The target is a flavin reductase-like domain-containing protein from Euryarchaeota, and its sequence, possibly one domain of the full protein, is: MRFYQLHPQVVVLIGTATEEKENFMPAAWASPLSFKPPLFGVAISPKRYTYNAILASEEFTVNYCTLEMADIVARTGEVSGRVVNKKEKFNIKTRRGEVVKAPVVEGCYAHLECKLKDYFEVGDHFLFVGEVLKFSHDLKDLKPLIYLWEDTYTTISDVRILKPREK

The starting design is an 82-residue minibinder: GKEELKKFFFSIMKGFRNFAFSTDPETQEILFEKFNEIDIAFFGRLNKDPDLSPEELEEIRKEFLKQIKELLKEMIKAIKKQ

The site has two adjoining parts. One is a target helix bearing Tyr49, Tyr51, Asn52, Ala53, Leu55 and Ala56, bordered by Thr18 and the loop residues Pro46, Glu58 and Arg82. The other is a strand surface where Leu116, Tyr119, Phe120 and Phe126 lie among the acidic Asp118 and Glu121. The binder's first helix lies mainly against the target helix, while its second runs from target Arg82 across to the strands.

All structures and binding outcomes here are computational estimates, and none has been measured. Each round tests one replacement in the binder against the parent sequence, meaning the best design up to that point.

Round 1 changes glutamate 3 to glutamine, and interaction with the target is predicted to be essentially unaffected. Neither side chain makes a lasting target contact from this position early in the first helix, which may explain why removing the charge matters so little. The parent sequence is kept.

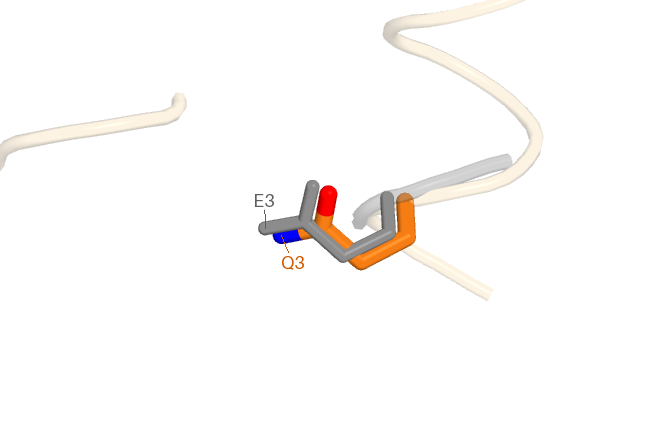
Glutamate 3 to glutamine, with the old side chain in gray and the new in orange; target residues, blue in the close-ups, are too distant to appear here. Here and below, any dashes link polar atoms that lie close in one sampled model; the description keeps to bonds found in a majority of the models.

In round 2, changing phenylalanine 21 to arginine is expected to impair binding severely. In the parent sequence, this first-helix ring nestles among target Thr18, Tyr49, Asn52, Ala53 and Ala56. With arginine, the binder cannot be placed reliably on the target, so there are no new contacts to inspect. A plausible reading is that this largely nonpolar patch offers little to compensate for burying a charge. The replacement is dropped.

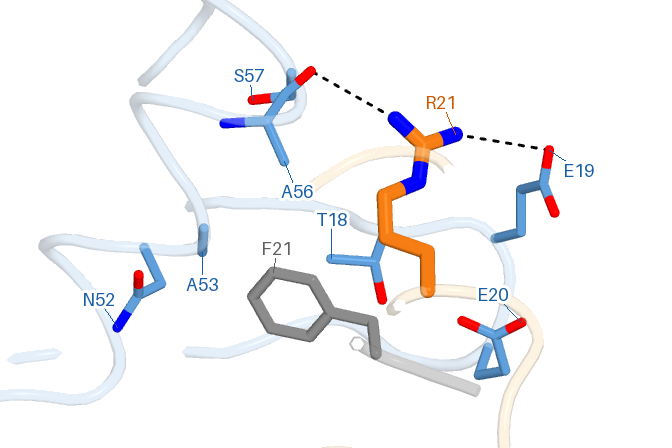
Phenylalanine 21 to arginine, with target residues including Thr18, Asn52, Ala53 and Ala56.

Round 3 sets phenylalanine 32 to isoleucine against the parent sequence, and the predicted advantage lies heavily with the parent. Both side chains touch target Asn52 from the second helix, but the variant loses the backbone hydrogen bond from binder Pro25 to target Arg82. A shorter, branched side chain may fill the space less well than a flat ring, although the contact at position 32 itself does not reveal this. Phenylalanine stays.

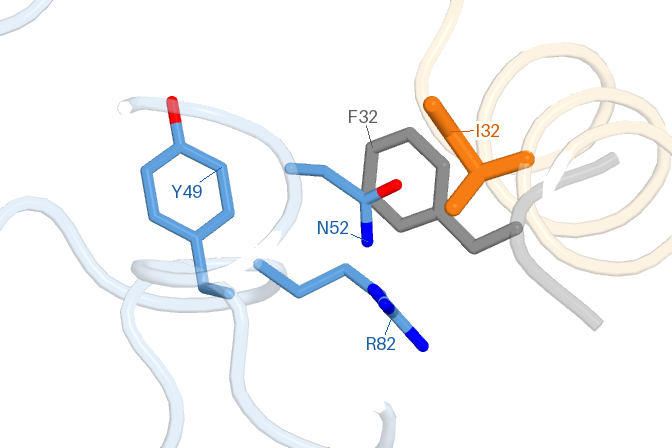
Phenylalanine 32 to isoleucine, beside target Tyr49, Asn52 and Arg82.

When round 4 changes isoleucine 40 to threonine, modelled binding stays about level. Isoleucine, on the second helix, rests against target Glu121 and Phe126, whereas the smaller, more polar threonine only grazes Glu121. The lost packing therefore appears to contribute little. With no clear gain, the replacement is not adopted.

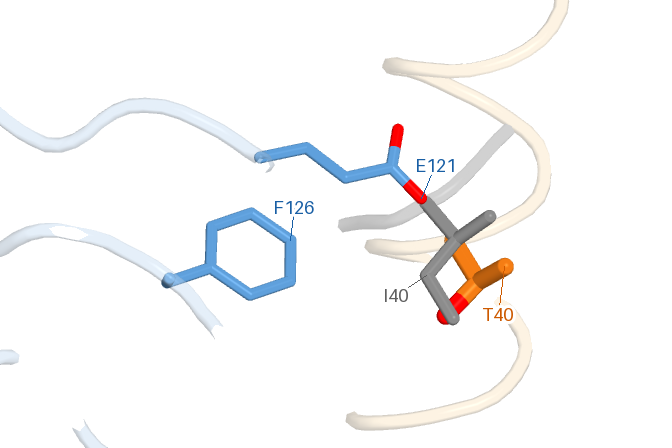
Isoleucine 40 to threonine, near target Glu121 and Phe126.

Under the round 5 replacement, lysine 14 to asparagine, the interaction is predicted to be strongly disfavoured. The lysine extends from the first helix along target Ala56 and Glu58 and forms a salt bridge with the latter. Asparagine instead hydrogen-bonds to the backbone of target Leu55 and Ala56, and binder Phe10 loses contact with target Leu116. The new bonds apparently cannot substitute for a long, positive side chain beside the glutamate. Lysine is retained.

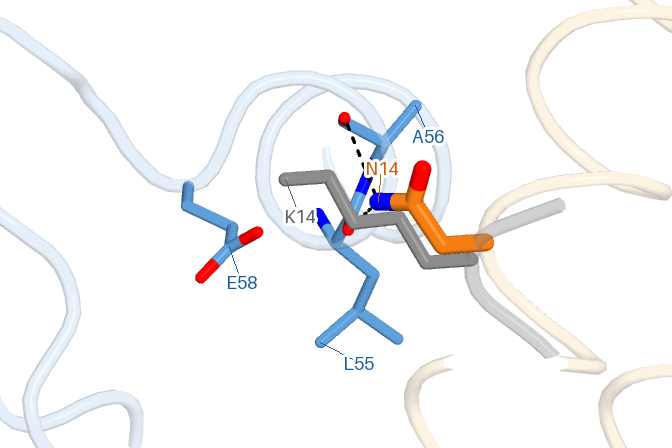
Lysine 14 to asparagine, with target Leu55, Ala56 and Glu58.

In round 6, changing phenylalanine 32 to tyrosine is predicted to impair binding. Tyrosine preserves the contact with target Asn52 and also reaches target Arg82, while binder Glu29 ceases to lie against that arginine. The added hydroxyl may disturb the local fit. The penalty is smaller than with isoleucine, which suggests that the aromatic ring is valuable, but the parent sequence stands.

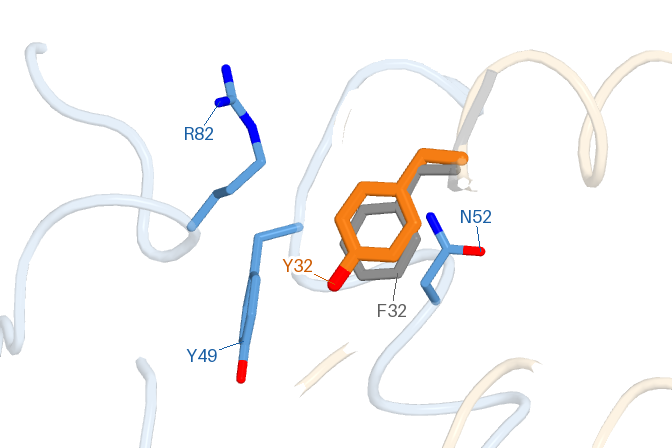
Phenylalanine 32 to tyrosine, with target Tyr49, Asn52 and Arg82.

Round 7 compares arginine 17 to methionine with the parent sequence, and the parent holds a large computed advantage. This first-helix arginine hydrogen-bonds to target Asn52 and lies across Asn52, Leu55 and Ala56. Methionine still touches Asn52 and Leu55 but gives up the hydrogen bond and the Ala56 contact. Farther away, target Arg82 loses its hydrogen bond to binder Pro25, its packing with binder Gln28 and its salt bridge to binder Glu29.

Binder Asn36 gains contacts with target Tyr51 and Asn52, as does binder Asp39 with target Tyr119, without making up the difference. Such widespread changes suggest that the arginine's polar tip helps to position both helices, and it is kept.

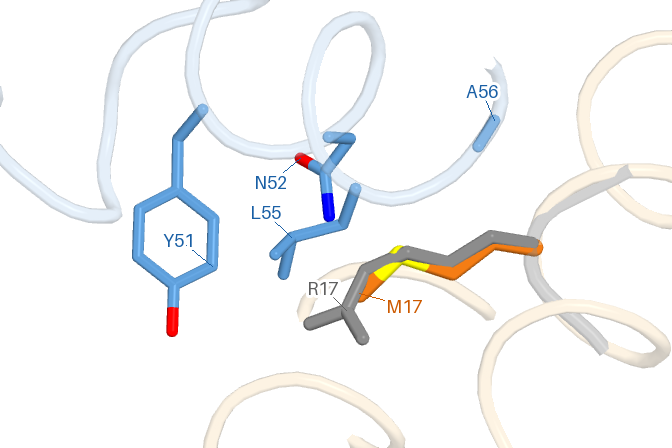
Arginine 17 to methionine, alongside target Tyr51, Asn52, Leu55 and Ala56.

When round 8 changes lysine 6 to valine, predicted binding hardly moves. The salt bridge from the first helix to target Asp118 disappears, and valine finds no steady partner. Binder Phe43 gains contact with target Glu121 and Phe126, while binder Ile40 leaves Phe126 and binder Pro25 loses its hydrogen bond to target Arg82. Either the lost interactions are worth little or the new packing offsets them. The parent sequence is unchanged.

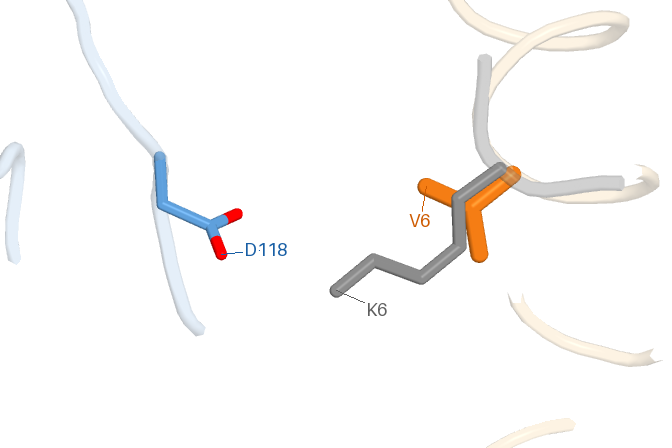
Lysine 6 to valine, near target Asp118.

With phenylalanine 21 to methionine in round 9, interaction with the target is predicted to be favoured. Methionine keeps the ring's contacts with target Thr18, Tyr49, Ala53 and Ala56, though not with Asn52 in this model. On the second helix, binder Phe32 now meets target Arg82, and binder Asp39 settles against target Tyr119 and Phe126. Unlike arginine, methionine preserves the nonpolar character of the position, and its flexibility may let the binder sit more snugly. This variant becomes the parent sequence.

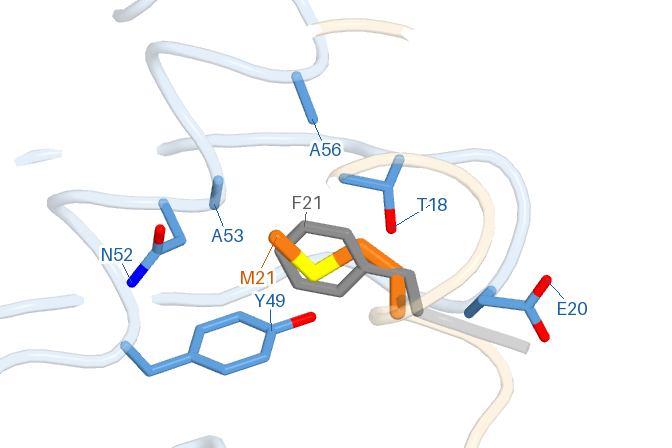
Phenylalanine 21 to methionine, among target Thr18, Glu20, Tyr49, Asn52, Ala53 and Ala56.

In round 10, changing glutamate 29 to aspartate is expected to make no appreciable difference to binding. The shorter acid, near the start of the second helix, no longer lies along target Arg82 but still forms the salt bridge. Side-chain length thus seems unimportant while the charge pair survives. Glutamate remains.

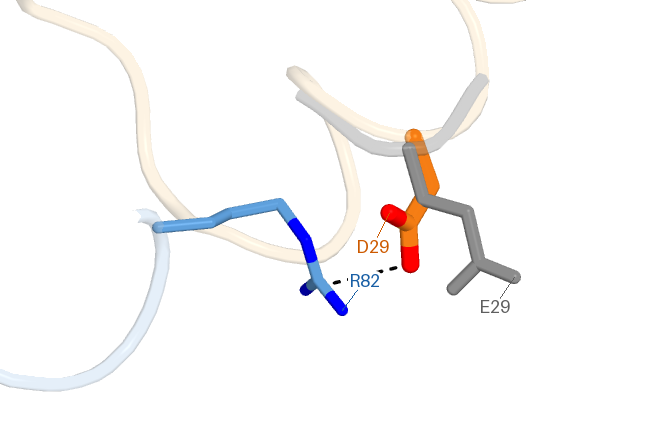
Glutamate 29 to aspartate, beside target Arg82.

Round 11 weighs arginine 17 to tryptophan against the parent sequence, and the prediction favours the parent by a wide margin. Where arginine hydrogen-bonds to target Asn52 and covers Leu55 and Ala56, the variant yields no trustworthy arrangement of the complex. The bulky, rigid ring presumably cannot reproduce arginine's slender shape and polar reach. Together with the methionine result, this argues that hydrophobic surface alone is insufficient here. The replacement is discarded.

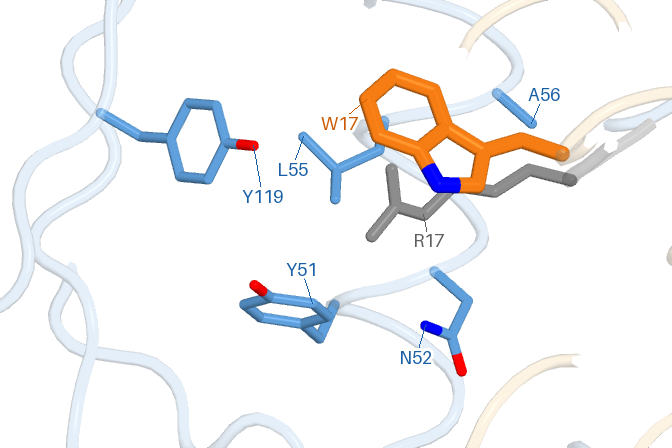
Arginine 17 to tryptophan, with target Tyr51, Asn52, Leu55, Ala56 and Tyr119.

When round 12 changes asparagine 36 to isoleucine, computed binding goes down. Either residue touches target Pro46 from the middle of the second helix, and the only contact lost is between binder Asp39 and target Phe126. These contacts do not clearly explain the decline. Asparagine is kept.

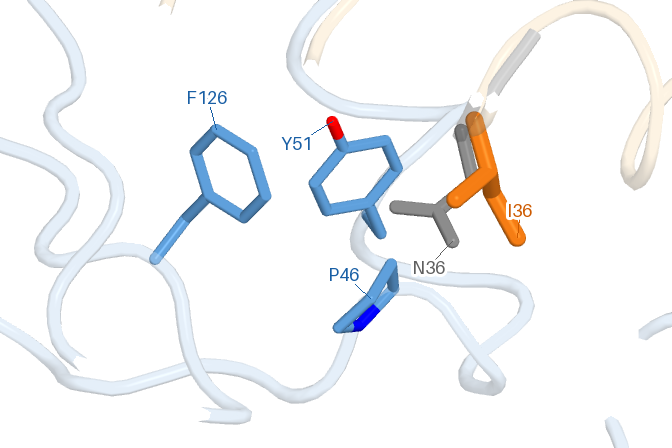
Asparagine 36 to isoleucine, near target Pro46, Tyr51 and Phe126.

Under glycine 44 to methionine, in round 13, the modelled interaction is disfavoured. Glycine, late in the second helix, only brushes target Glu121. Methionine makes fuller contact with it, but binder Ile40 loses its own contact with that glutamate, and binder Asp39 no longer rests against target Tyr119 and Phe126. The added bulk may hold this stretch of helix away from the strands. Glycine stays.

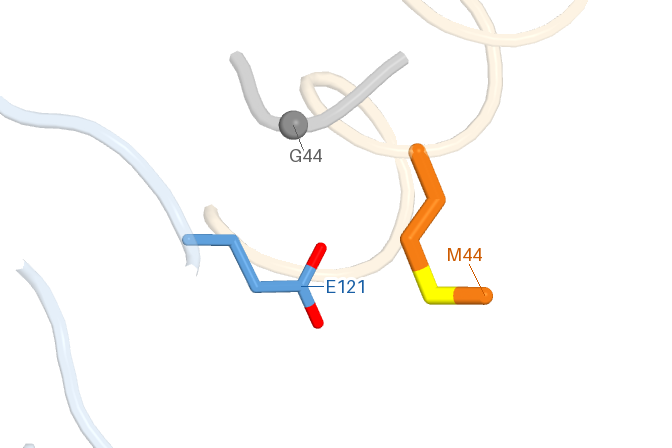
Glycine 44 to methionine, next to target Glu121.

In round 14, changing phenylalanine 32 to valine is predicted to weaken binding greatly. In the current parent sequence the ring spans target Tyr49, Asn52 and Arg82, of which valine reaches only Asn52. Binder Met21 loses contact with target Ala53 and Ala56, and binder Pro25 loses its hydrogen bond to Arg82.

Binder Lys6 and Asn36 gain hydrogen bonds to the target backbone at Tyr119 and Pro46, respectively, while binder Glu3 approaches the like-charged target Asp118. As with isoleucine, a small branched residue seems unable to stand in for the ring, and the binder may shift as a result. The variant is set aside.

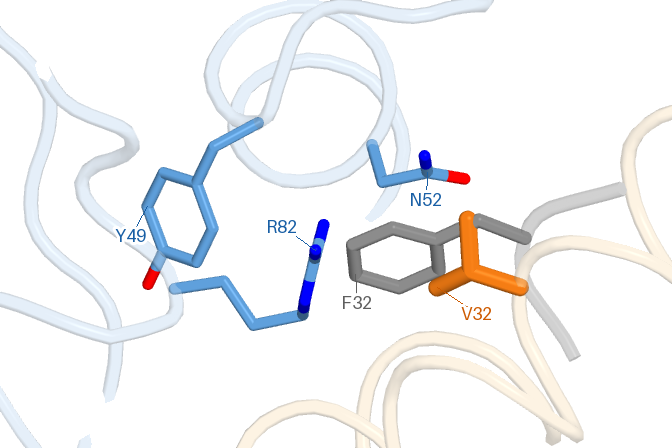
Phenylalanine 32 to valine, with target Tyr49, Asn52 and Arg82.

Round 15 compares isoleucine 40 to valine with the parent sequence, and predicted binding is effectively tied. Valine is one carbon smaller but maintains the contacts with target Glu121 and Phe126. Taken with threonine, this indicates a position that tolerates somewhat smaller residues. Isoleucine is retained.

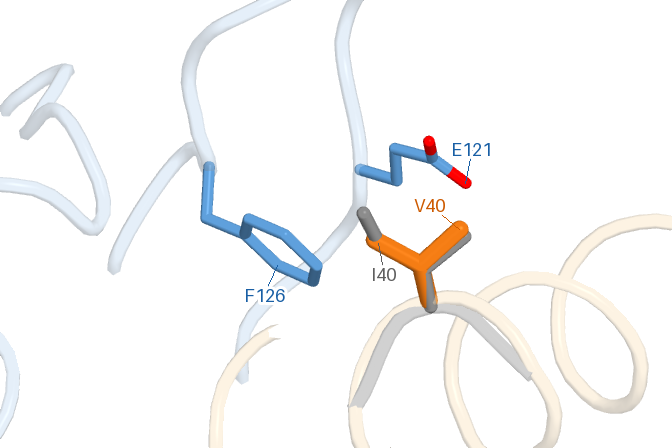
Isoleucine 40 to valine, beside target Glu121 and Phe126.

When round 16 changes phenylalanine 43 to histidine, predicted binding goes up. Phenylalanine, on the second helix, simply leans against target Tyr119. Histidine keeps that contact and adds hydrogen bonds to target Asp118 and the Tyr119 backbone. Binder Asn47 also gains a hydrogen bond to Asp118, and binder Lys48 comes to rest against target Glu121, although binder Asp39 loses contact with target Phe126. A polar ring likely suits this strand because it can pack and hydrogen-bond at once. The replacement is carried forward with binder Met21.

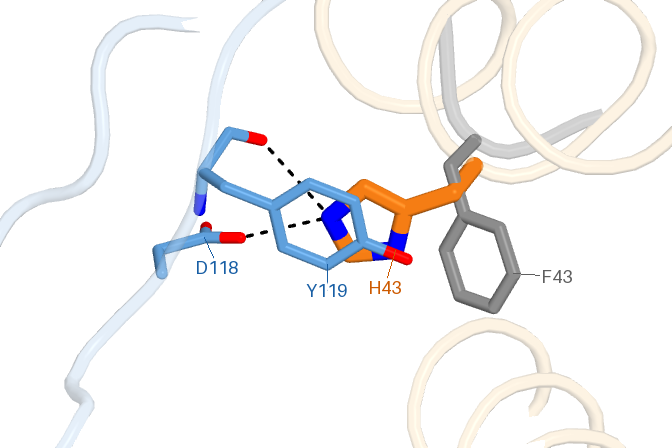
Phenylalanine 43 to histidine, with target Asp118 and Tyr119.

Under the round 17 replacement, aspartate 39 to asparagine, the interaction is expected to be strongly disfavoured. Both side chains hydrogen-bond from the second helix to target Tyr51 and Tyr119, but the packing moves from Tyr51 to Tyr119 and Phe126. Binder Arg17 also loses its packing against target Asn52, and binder Asn47 its hydrogen bond to target Asp118. A charged carboxylate may accept stronger hydrogen bonds from the tyrosine hydroxyls than a neutral amide can. Aspartate is kept.

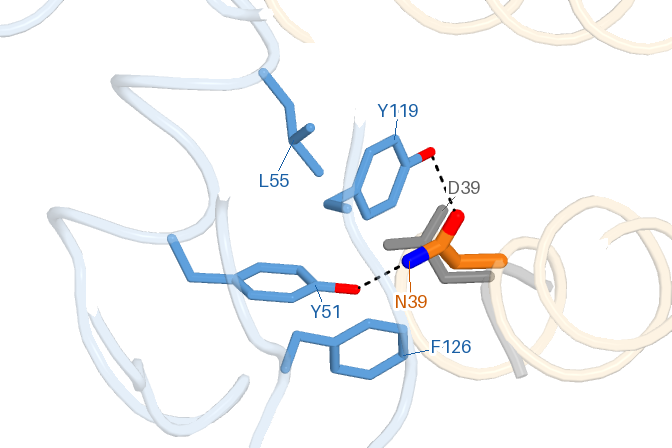
Aspartate 39 to asparagine, among target Tyr51, Leu55, Tyr119 and Phe126.

The best design overall combines phenylalanine 21 to methionine with phenylalanine 43 to histidine. Its interface is modelled with confidence, and it is predicted to bind far better than the starting design.

Its sequence is: GKEELKKFFFSIMKGFRNFAMSTDPETQEILFEKFNEIDIAFHGRLNKDPDLSPEELEEIRKEFLKQIKELLKEMIKAIKKQ

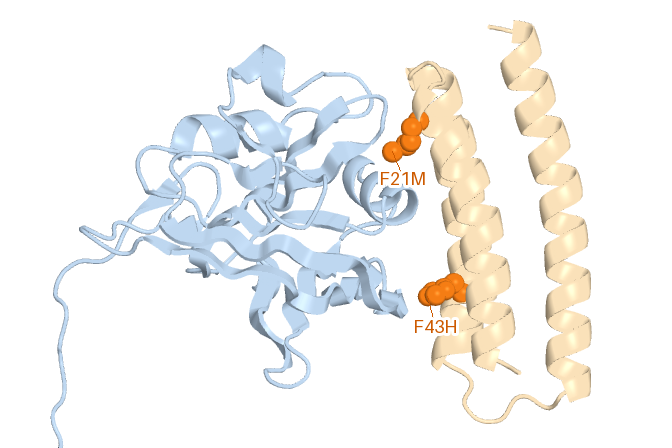
The whole final complex, with the target in pale blue, the binder in pale orange and the side chains that differ from the start as orange spheres.

Against the target helix and its neighbouring loops, the predictions favour a binder with lysine at 14 to pair with target Glu58, arginine at 17 to hydrogen-bond to target Asn52, and a nonpolar residue at 21, where methionine does best among those tried. They also favour phenylalanine at 32, between target Tyr49, Asn52 and Arg82. Toward the strands, they favour aspartate at 39 for target Tyr51 and Tyr119, and histidine at 43 for target Asp118 and the adjacent backbone.

Binder positions 3, 6, 29 and 40 tolerate the replacements tested, so even a salt bridge need not be essential. The largest predicted penalties come from placing arginine at 21, putting neutral residues at 14, 17 or 39, or exchanging the ring at 32 for a branched aliphatic side chain. Tyrosine at 32, isoleucine at 36 and the bulk of methionine at 44 carry smaller predicted costs and are also best avoided.